# Nanobody design against the flavin reductase RutF

The target is the NADH-FMN oxidoreductase RutF, a flavin reductase of the DIM6/NTAB family from Burkholderiales.

Target sequence: MKTALTSPGPVAAEPGTFESKEQTTQWRQAMAEFPSGLTIVTTMDNERPSGTTVSAFCSLSLRPRLLLVCLDLRSNTLKAINETGRFAVNILSAQAQPLALKFGVKEGDKFADVDYQVGDLGCPLLSDCCANIECHVHASYIEGDHAILIGKPALIRREPAHPALVYHRGAFNA

Starting nanobody, numbered sequentially along the chain: QVQLQESGGGLVQAGGSLRLSCAASGSIDNGHLVGWYRQAPGKQREFVAISGGDVTYYAGSVKGRFTISRDNAKNTVYLQMNSLEPEDTAVYYCNVDEGSDDYWGQGTQVTVSA

Modelled complex:
Amino acid sequence: MKTALTSPGPVAAEPGTFESKEQTTQWRQAMAEFPSGLTIVTTMDNERPSGTTVSAFCSLSLRPRLLLVCLDLRSNTLKAINETGRFAVNILSAQAQPLALKFGVKEGDKFADVDYQVGDLGCPLLSDCCANIECHVHASYIEGDHAILIGKPALIRREPAHPALVYHRGAFNA
Amino acid sequence: QVQLQESGGGLVQAGGSLRLSCAASGSIDNGHLVGWYRQAPGKQREFVAISGGDVTYYAGSVKGRFTISRDNAKNTVYLQMNSLEPEDTAVYYCNVDEGSDDYWGQGTQVTVSA
């Protein structure tokens, strides 16, 4: 038996900060209960590497093989990917915690002293990863304050010798 | 909306120490990236230190001399600056990043005399 749908009238959001801040905190805390790996998404724009730390990553499809990542619309890496049409997902190993933070820095050259190889599509493939997956952008969707990038893999590299970096409740390897 | 206020800056002789504080009007937790940046006169703002969860990362020029820390119960971020050099002279800014938005303080002046 289906429940009849009701359409509540519009609810005016309370202007101000308290309920919006509480809702944001509750949202962030609930999302933090889901343990995840951590990635750095990279691209190369006219010999300039770009990258950002991303936890919003998953396998999407087997036939065809597709993955997705979600990037903040303000991200310079997203802007670069929109120009290049390609990106790599660098799945971090447990010892790459400092690298994850480095790619969260607001200013400076994130790639200074970062060891990487260049993939078949030209994307940086970072060292100290469990896997690197280089993709063409298959599709892109804007939802809320993020873009969903659908990637079609062109190159897959695994480094199974290291344990994966785990992120849970704001802590690494918890 | 989070407001940030830095304090603890001032004039210090080379080799000295200062501890900067950044008080946040809202809650800070381990999911926030917190950091310090600085801007010397005529230069672009540059990275100093960042903390996420239990992990920290420093600019090469300050590593070993500066320590970022936080007290989430007090909603406060700290920067302990030791072995200060004249090149550390700058306005120091606190940053708190909560994903879709990030917040900056007004800055506190640090001046290191020879």

All structures and outcomes here come from a structure prediction model rather than measurement, and real binding may differ.

## The CDR2 and CDR3 contacts

The first candidate makes Gly53Leu in CDR2 and Asp102Gly in CDR3. Gly53 grazes target Gly170, while Asp102 forms a salt bridge with target Arg74 and lies against Lys106. It ranks lower than the reference, the best design so far, which here is the starting nanobody. The model cannot place it reliably. Lost charge pairing or crowding by leucine could be responsible.

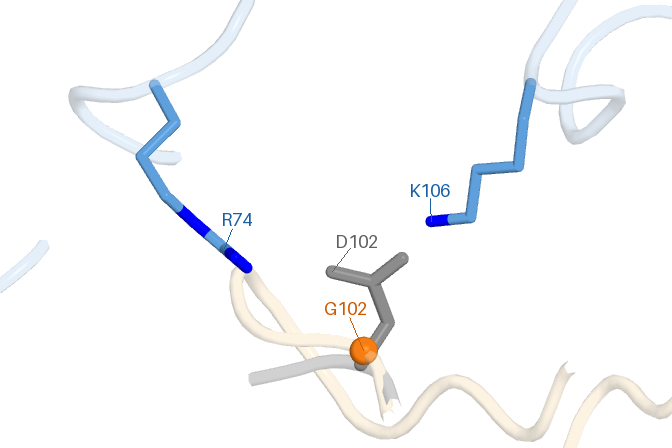
Asp102Gly overlaid on the reference pose near target Arg74 and Lys106, with the old side chain gray, the new one orange and target residues blue. In every panel, a dashed line is a polar contact in that particular model; the text counts only contacts that most of the models share.

Asp97Glu and Asp101Ile both alter CDR3, where Asp97 makes a salt bridge with target Lys106 and Asp101 lightly touches Arg74. This candidate is a poorer predicted binder, with no dependable pose. Glutamate may reach too far, or isoleucine may suit the basic surroundings badly.

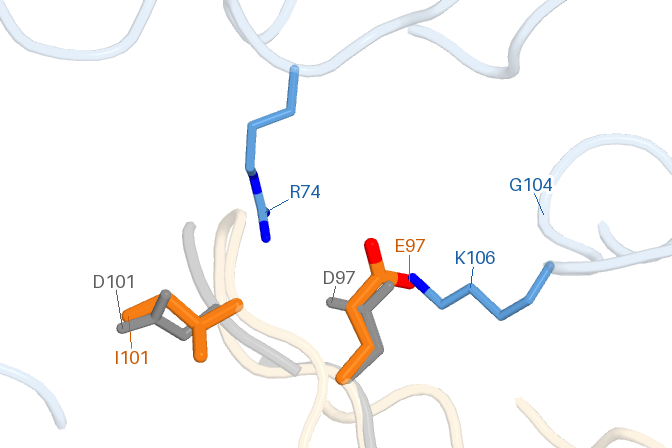
Asp97Glu and Asp101Ile overlaid on the reference pose near target Arg74 and Lys106.

In CDR2, Ile50Gly is paired with Tyr57Asn. Both original residues rest on target Leu101 and Val105, and Tyr57 also packs against Lys102 and hydrogen bonds to it. The pair is predicted to weaken binding, and the docking is uncertain. Smaller residues probably leave this nonpolar patch uncovered.

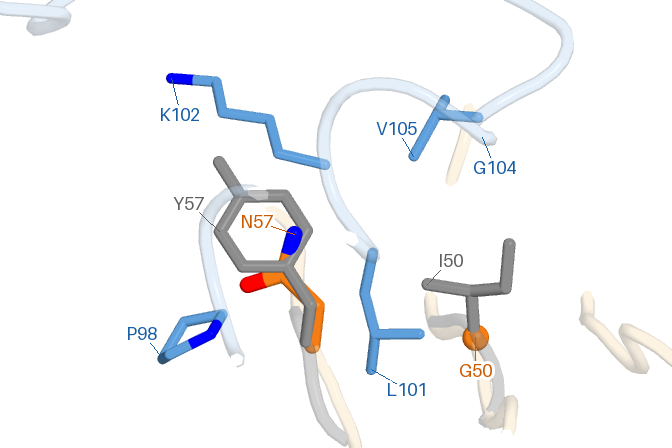
Ile50Gly and Tyr57Asn overlaid on the reference pose near target Leu101, Lys102 and Val105.

Tyr57Thr with Asp102Pro replaces both the ring on that patch and the acid between target Arg74 and Lys106. The candidate scores below the reference and has no reliable placement. Threonine lacks the ring's reach, while proline removes a charge and constrains the backbone, so either may contribute.

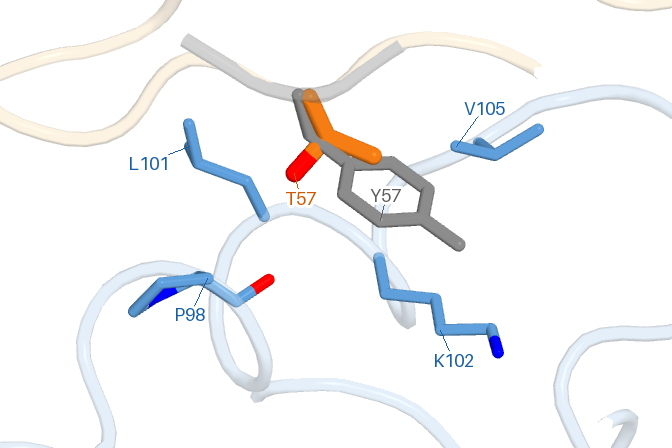
Tyr57Thr overlaid on the reference pose near target Leu101, Lys102 and Val105.

## CDR1 and CDR2

Gly31Ala in CDR1 comes with Tyr57Leu. Gly31 only skims target Arg28, Tyr167 and Gly170, whereas Tyr57 covers Leu101, Lys102 and Val105. By the model, this candidate is less likely to bind, and its pose is unresolved. Leucine stays nonpolar but cannot make tyrosine's hydrogen bond, which may matter.

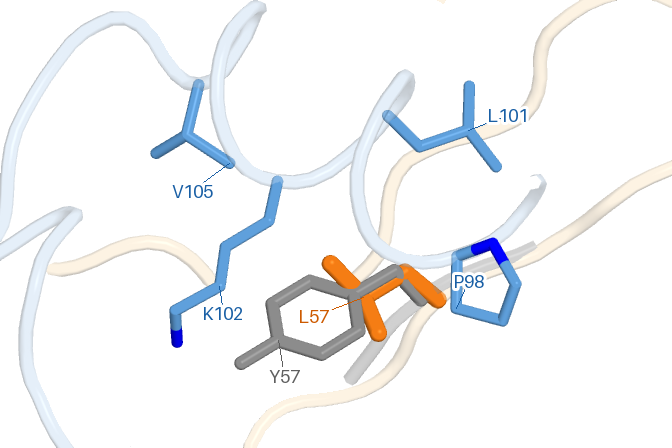
Tyr57Leu near target Leu101, Lys102 and Val105.

Gly31Leu and Gly52Asn add side chains at two sites of faint contact, Gly31 near target Arg28 and Gly52 near Leu101 and Phe172. The result is a far better predicted binder and becomes the reference. Leu31 nestles against target Arg28, Gln29, Ala32 and Arg169, and its backbone hydrogen bonds to Arg28. Asn52 packs against target Leu101 and Phe172 and bonds to the Gly170 backbone. Binder Glu98 gains a backbone bond to Arg28, while binder Asn30 leaves Gly170. Filling vacant space probably explains the gain, though the credit cannot be divided.

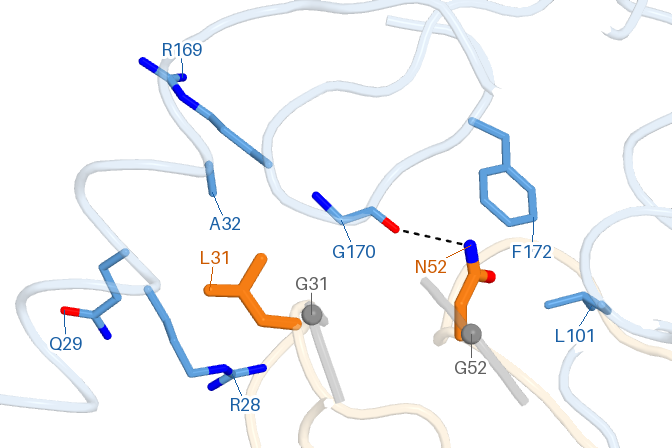
Gly31Leu and Gly52Asn among target Arg28, Gln29, Ala32, Leu101, Arg169, Gly170 and Phe172.

Leu31Lys and Tyr57Thr replace the leucine beside target Arg28 and Arg169 and the tyrosine on Leu101 and Lys102. The candidate ranks far lower, and the model settles on no pose. Lysine may be repelled by the arginines, and the ring's packing is given up as well.

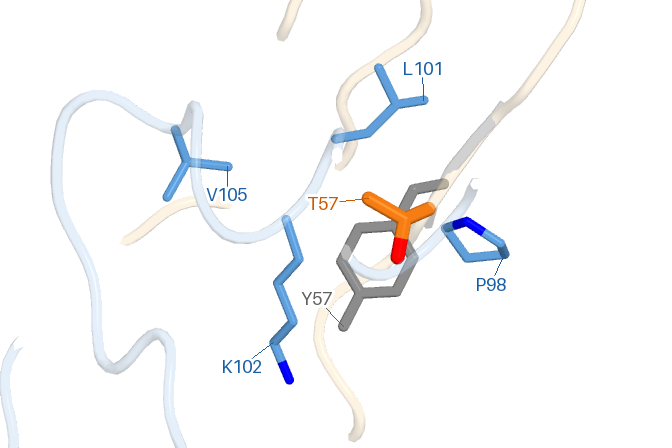
Tyr57Thr near target Leu101, Lys102 and Val105.

## CDR3 and the basic patch

Ser100Asn changes a residue whose backbone hydrogen bonds to target Arg74. It scores below the reference. Asn100 bonds to target Asp145 instead, apparently a poor exchange in this pose.

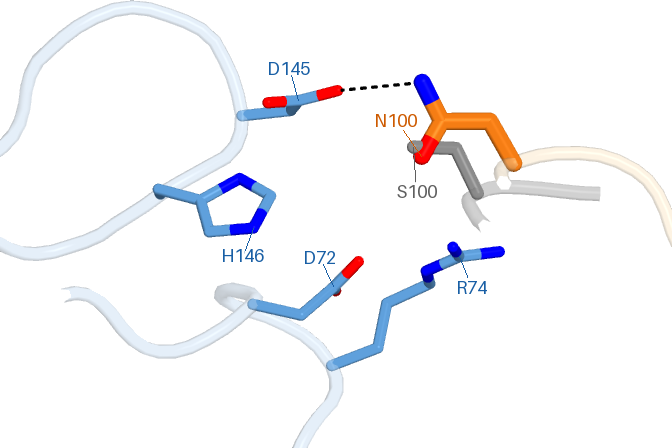
Ser100Asn near target Arg74 and Asp145.

Asn95Thr and Asp102Glu alter two residues lying against target Lys106, with which Asp102 now forms its salt bridge. Together they are predicted to weaken binding greatly, and no trustworthy pose emerges. The charge is preserved, so side-chain length or shape may matter around this lysine.

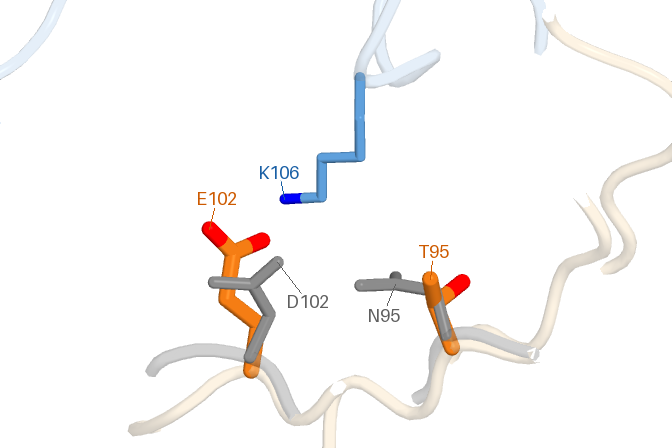
Asn95Thr and Asp102Glu overlaid on the reference pose near target Lys106.

Thr56Ser in CDR2 is combined with Ser100Asn. Thr56 just brushes target Leu101, and Ser100 holds the backbone bond to Arg74. This candidate ranks higher, and both changes carry forward. Ser56 remains marginal to the interface, while Asn100 this time keeps the Arg74 bond. Since Ser100Asn alone ranks lower, Ser56 makes the difference in this pairing, but its contacts do not show how.

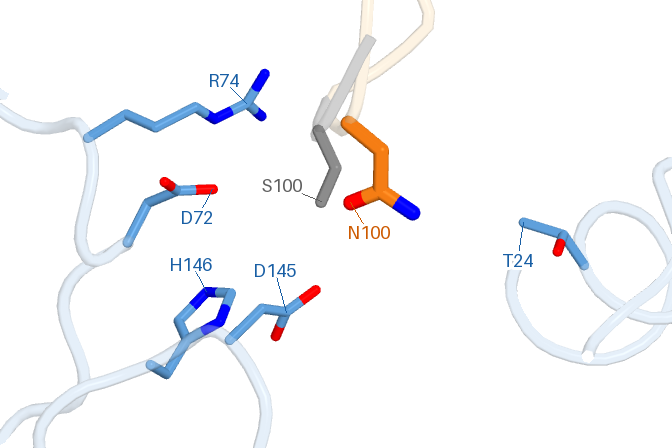
Ser100Asn near target Asp72, Arg74 and Asp145.

Asp101Thr and Asp102Tyr replace adjacent acids, one at the edge of target Arg74 and the other paired with Lys106. The candidate is much less likely to bind, by the model, which cannot dock it with confidence. Neutralizing the loop probably reduces its attraction to these basic residues.

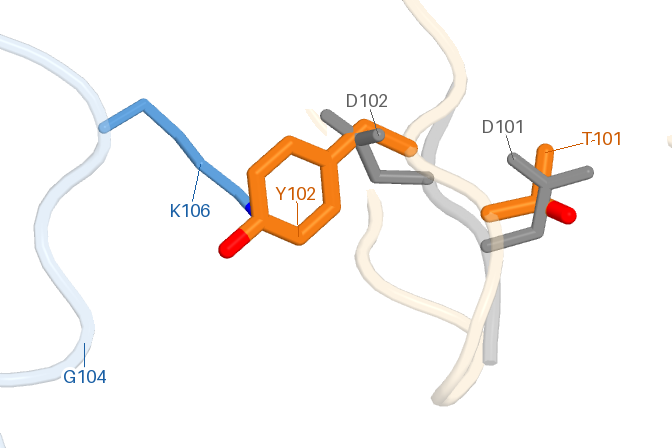
Asp101Thr and Asp102Tyr overlaid on the reference pose near target Lys106.

## The CDR2 turn and CDR3

Asp54Asn changes a side chain that hydrogen bonds to the backbone of target Phe172. It is predicted to strengthen binding and becomes the reference. Asn54 retains that bond and adds packing against target Ala171. Binder Gly53 takes over from Asn52 in bonding to the Gly170 backbone, binder Tyr57 reaches Pro98, and binder Asp29 bonds to Gln29. A neutral amide may settle against this uncharged stretch more easily than an acid of the same size.

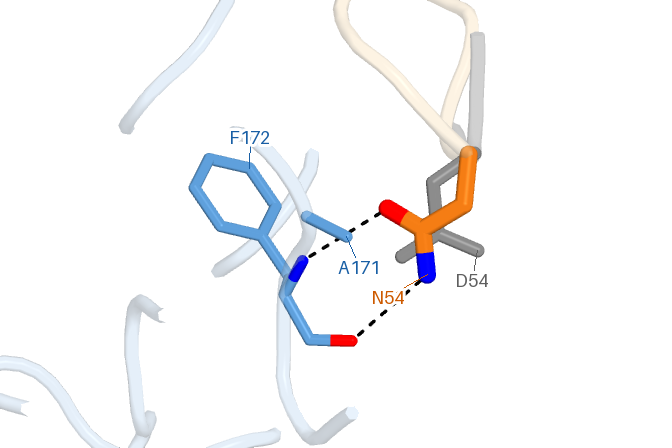
Asp54Asn beside target Ala171 and Phe172.

Tyr103Trp replaces a CDR3 residue that hydrogen bonds to target Lys21. It scores about level with the reference and is not kept. Trp103 hardly reaches Lys21, but binder Asp29 gains a salt bridge with target Arg28 and framework Arg45 packs against Glu107. These may offset the lost bond.

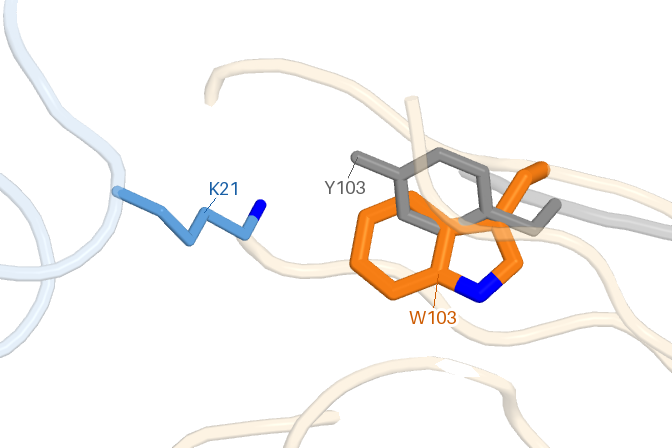
Tyr103Trp near target Lys21.

Asn54Gln comes with Asp102Tyr. Asn54 sits on target Ala171 and bonds to the Phe172 backbone, and Asp102 pairs with Lys106. This is a much poorer predicted binder. Gln54 keeps the bond but packs on Phe172 instead, and Tyr102 touches Lys106 without a salt bridge. Despite some new contacts elsewhere, binder Leu31 loses its packing on target Arg28 and Gln29. That shift and the missing charge are plausible causes.

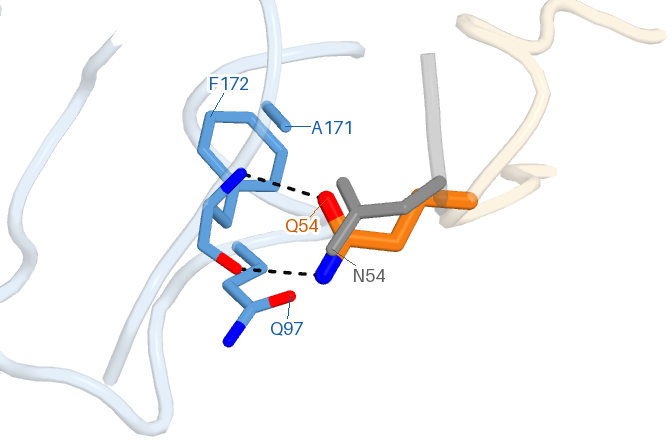
Asn54Gln near target Gln97, Ala171 and Phe172.

Tyr57Arg and Asp97Asn replace the ring spanning target Pro98, Leu101, Lys102 and Val105 and an acid paired with Lys106. The candidate scores far below the reference, with no credible pose. Both changes make the binder more positive opposite target lysines, which is probably unfavorable.

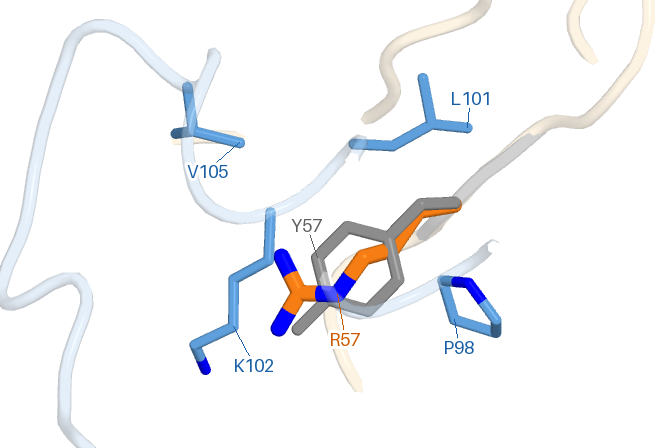
Tyr57Arg overlaid on the reference pose near target Pro98, Leu101, Lys102 and Val105.

Asn54Thr is joined by Glu98Asn. Asn54 contacts target Ala171 and Phe172, while Glu98 has a salt bridge with Lys21 and a backbone bond to Arg28. The pair ranks far lower. Thr54 only grazes its neighbors, binder Gly53 loses its bond to Gly170, and Asn98 keeps only the Arg28 bond. A loosened CDR2 turn, the lost salt bridge or both could explain the drop.

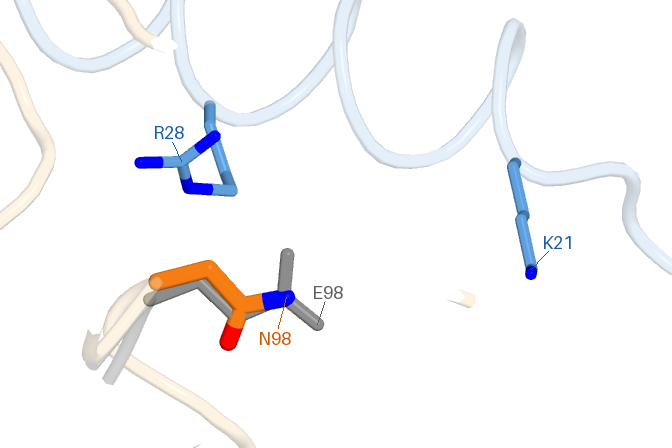
Glu98Asn near target Lys21 and Arg28.

Gly53Asp adds a side chain where the binder's backbone bonds to that of target Gly170. It is predicted to weaken binding sharply. The bond survives and Asp53 packs on target Ala171, yet binder Leu31 loses its packing on Arg28 and Gln29, and binder Asp29 its bond to Gln29. The added bulk seems to disturb CDR1 more than new contacts, including a salt bridge from binder Glu98 to Arg28, can repay.

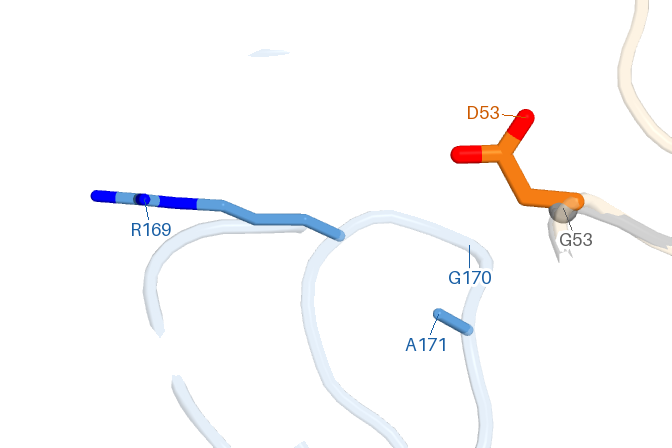
Gly53Asp beside target Arg169, Gly170 and Ala171.

Asp102Gln swaps an acid paired with target Lys106 for a neutral amide. The model finds this candidate less likely to bind. Gln102 still lies against the lysine but forms no salt bridge, and CDR2 contacts shift. As a lone change, it gives the clearest suggestion that the charge here matters.

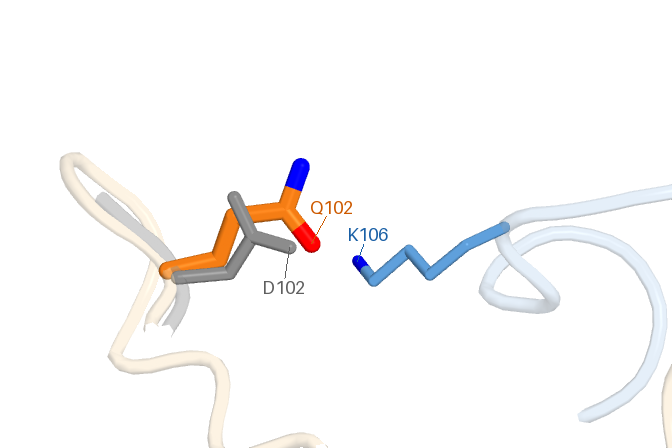
Asp102Gln beside target Lys106.

## The complete interface

The best design carries Gly31Leu, Gly52Asn, Asp54Asn, Thr56Ser and Ser100Asn. It ranks far higher than the start, and its interface is predicted with confidence.

Final sequence: QVQLQESGGGLVQAGGSLRLSCAASGSIDNLHLVGWYRQAPGKQREFVAISNGNVSYYAGSVKGRFTISRDNAKNTVYLQMNSLEPEDTAVYYCNVDEGNDDYWGQGTQVTVSA

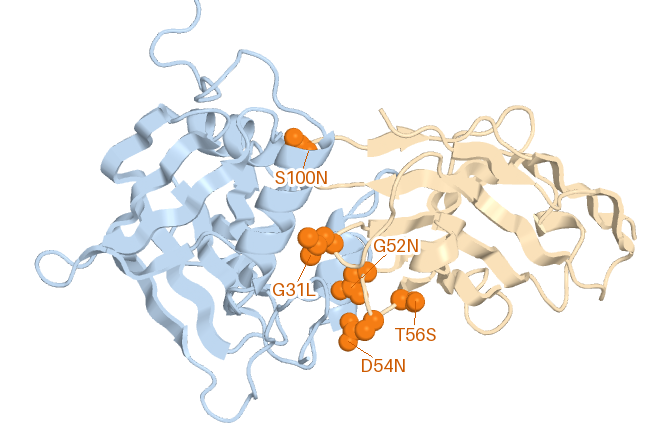
The final complex, with the target pale blue, the binder pale orange and side chains that differ from the start as orange spheres.

The predictions favor an acidic CDR3 facing the target's basic residues: Asp97 and Asp102 at Lys106, Asp101 at Arg74, and Glu98 at Lys21. Framework Tyr37 and Trp104 also pack around target Lys106, and Arg45 pairs with Glu107, though these positions are untested.

The target's Leu101 and Val105 patch appears to want nonpolar cover from binder Phe47, Ile50, Val55 and Tyr57. Every candidate replacing Tyr57 ranks lower, although each includes a second change. Leu31 and Asn52, introduced together, bring the largest predicted gain, with leucine beside the target's Arg28 helix and asparagine against Leu101 and Phe172. Along target Gly170 to Phe172, the model prefers glycine at binder position 53 and a short, neutral amide at 54.

The predictions argue against neutralizing the CDR3 acids, adding positive charge opposite target lysines and arginines, giving up the Tyr57 ring, or adding bulk at binder position 53.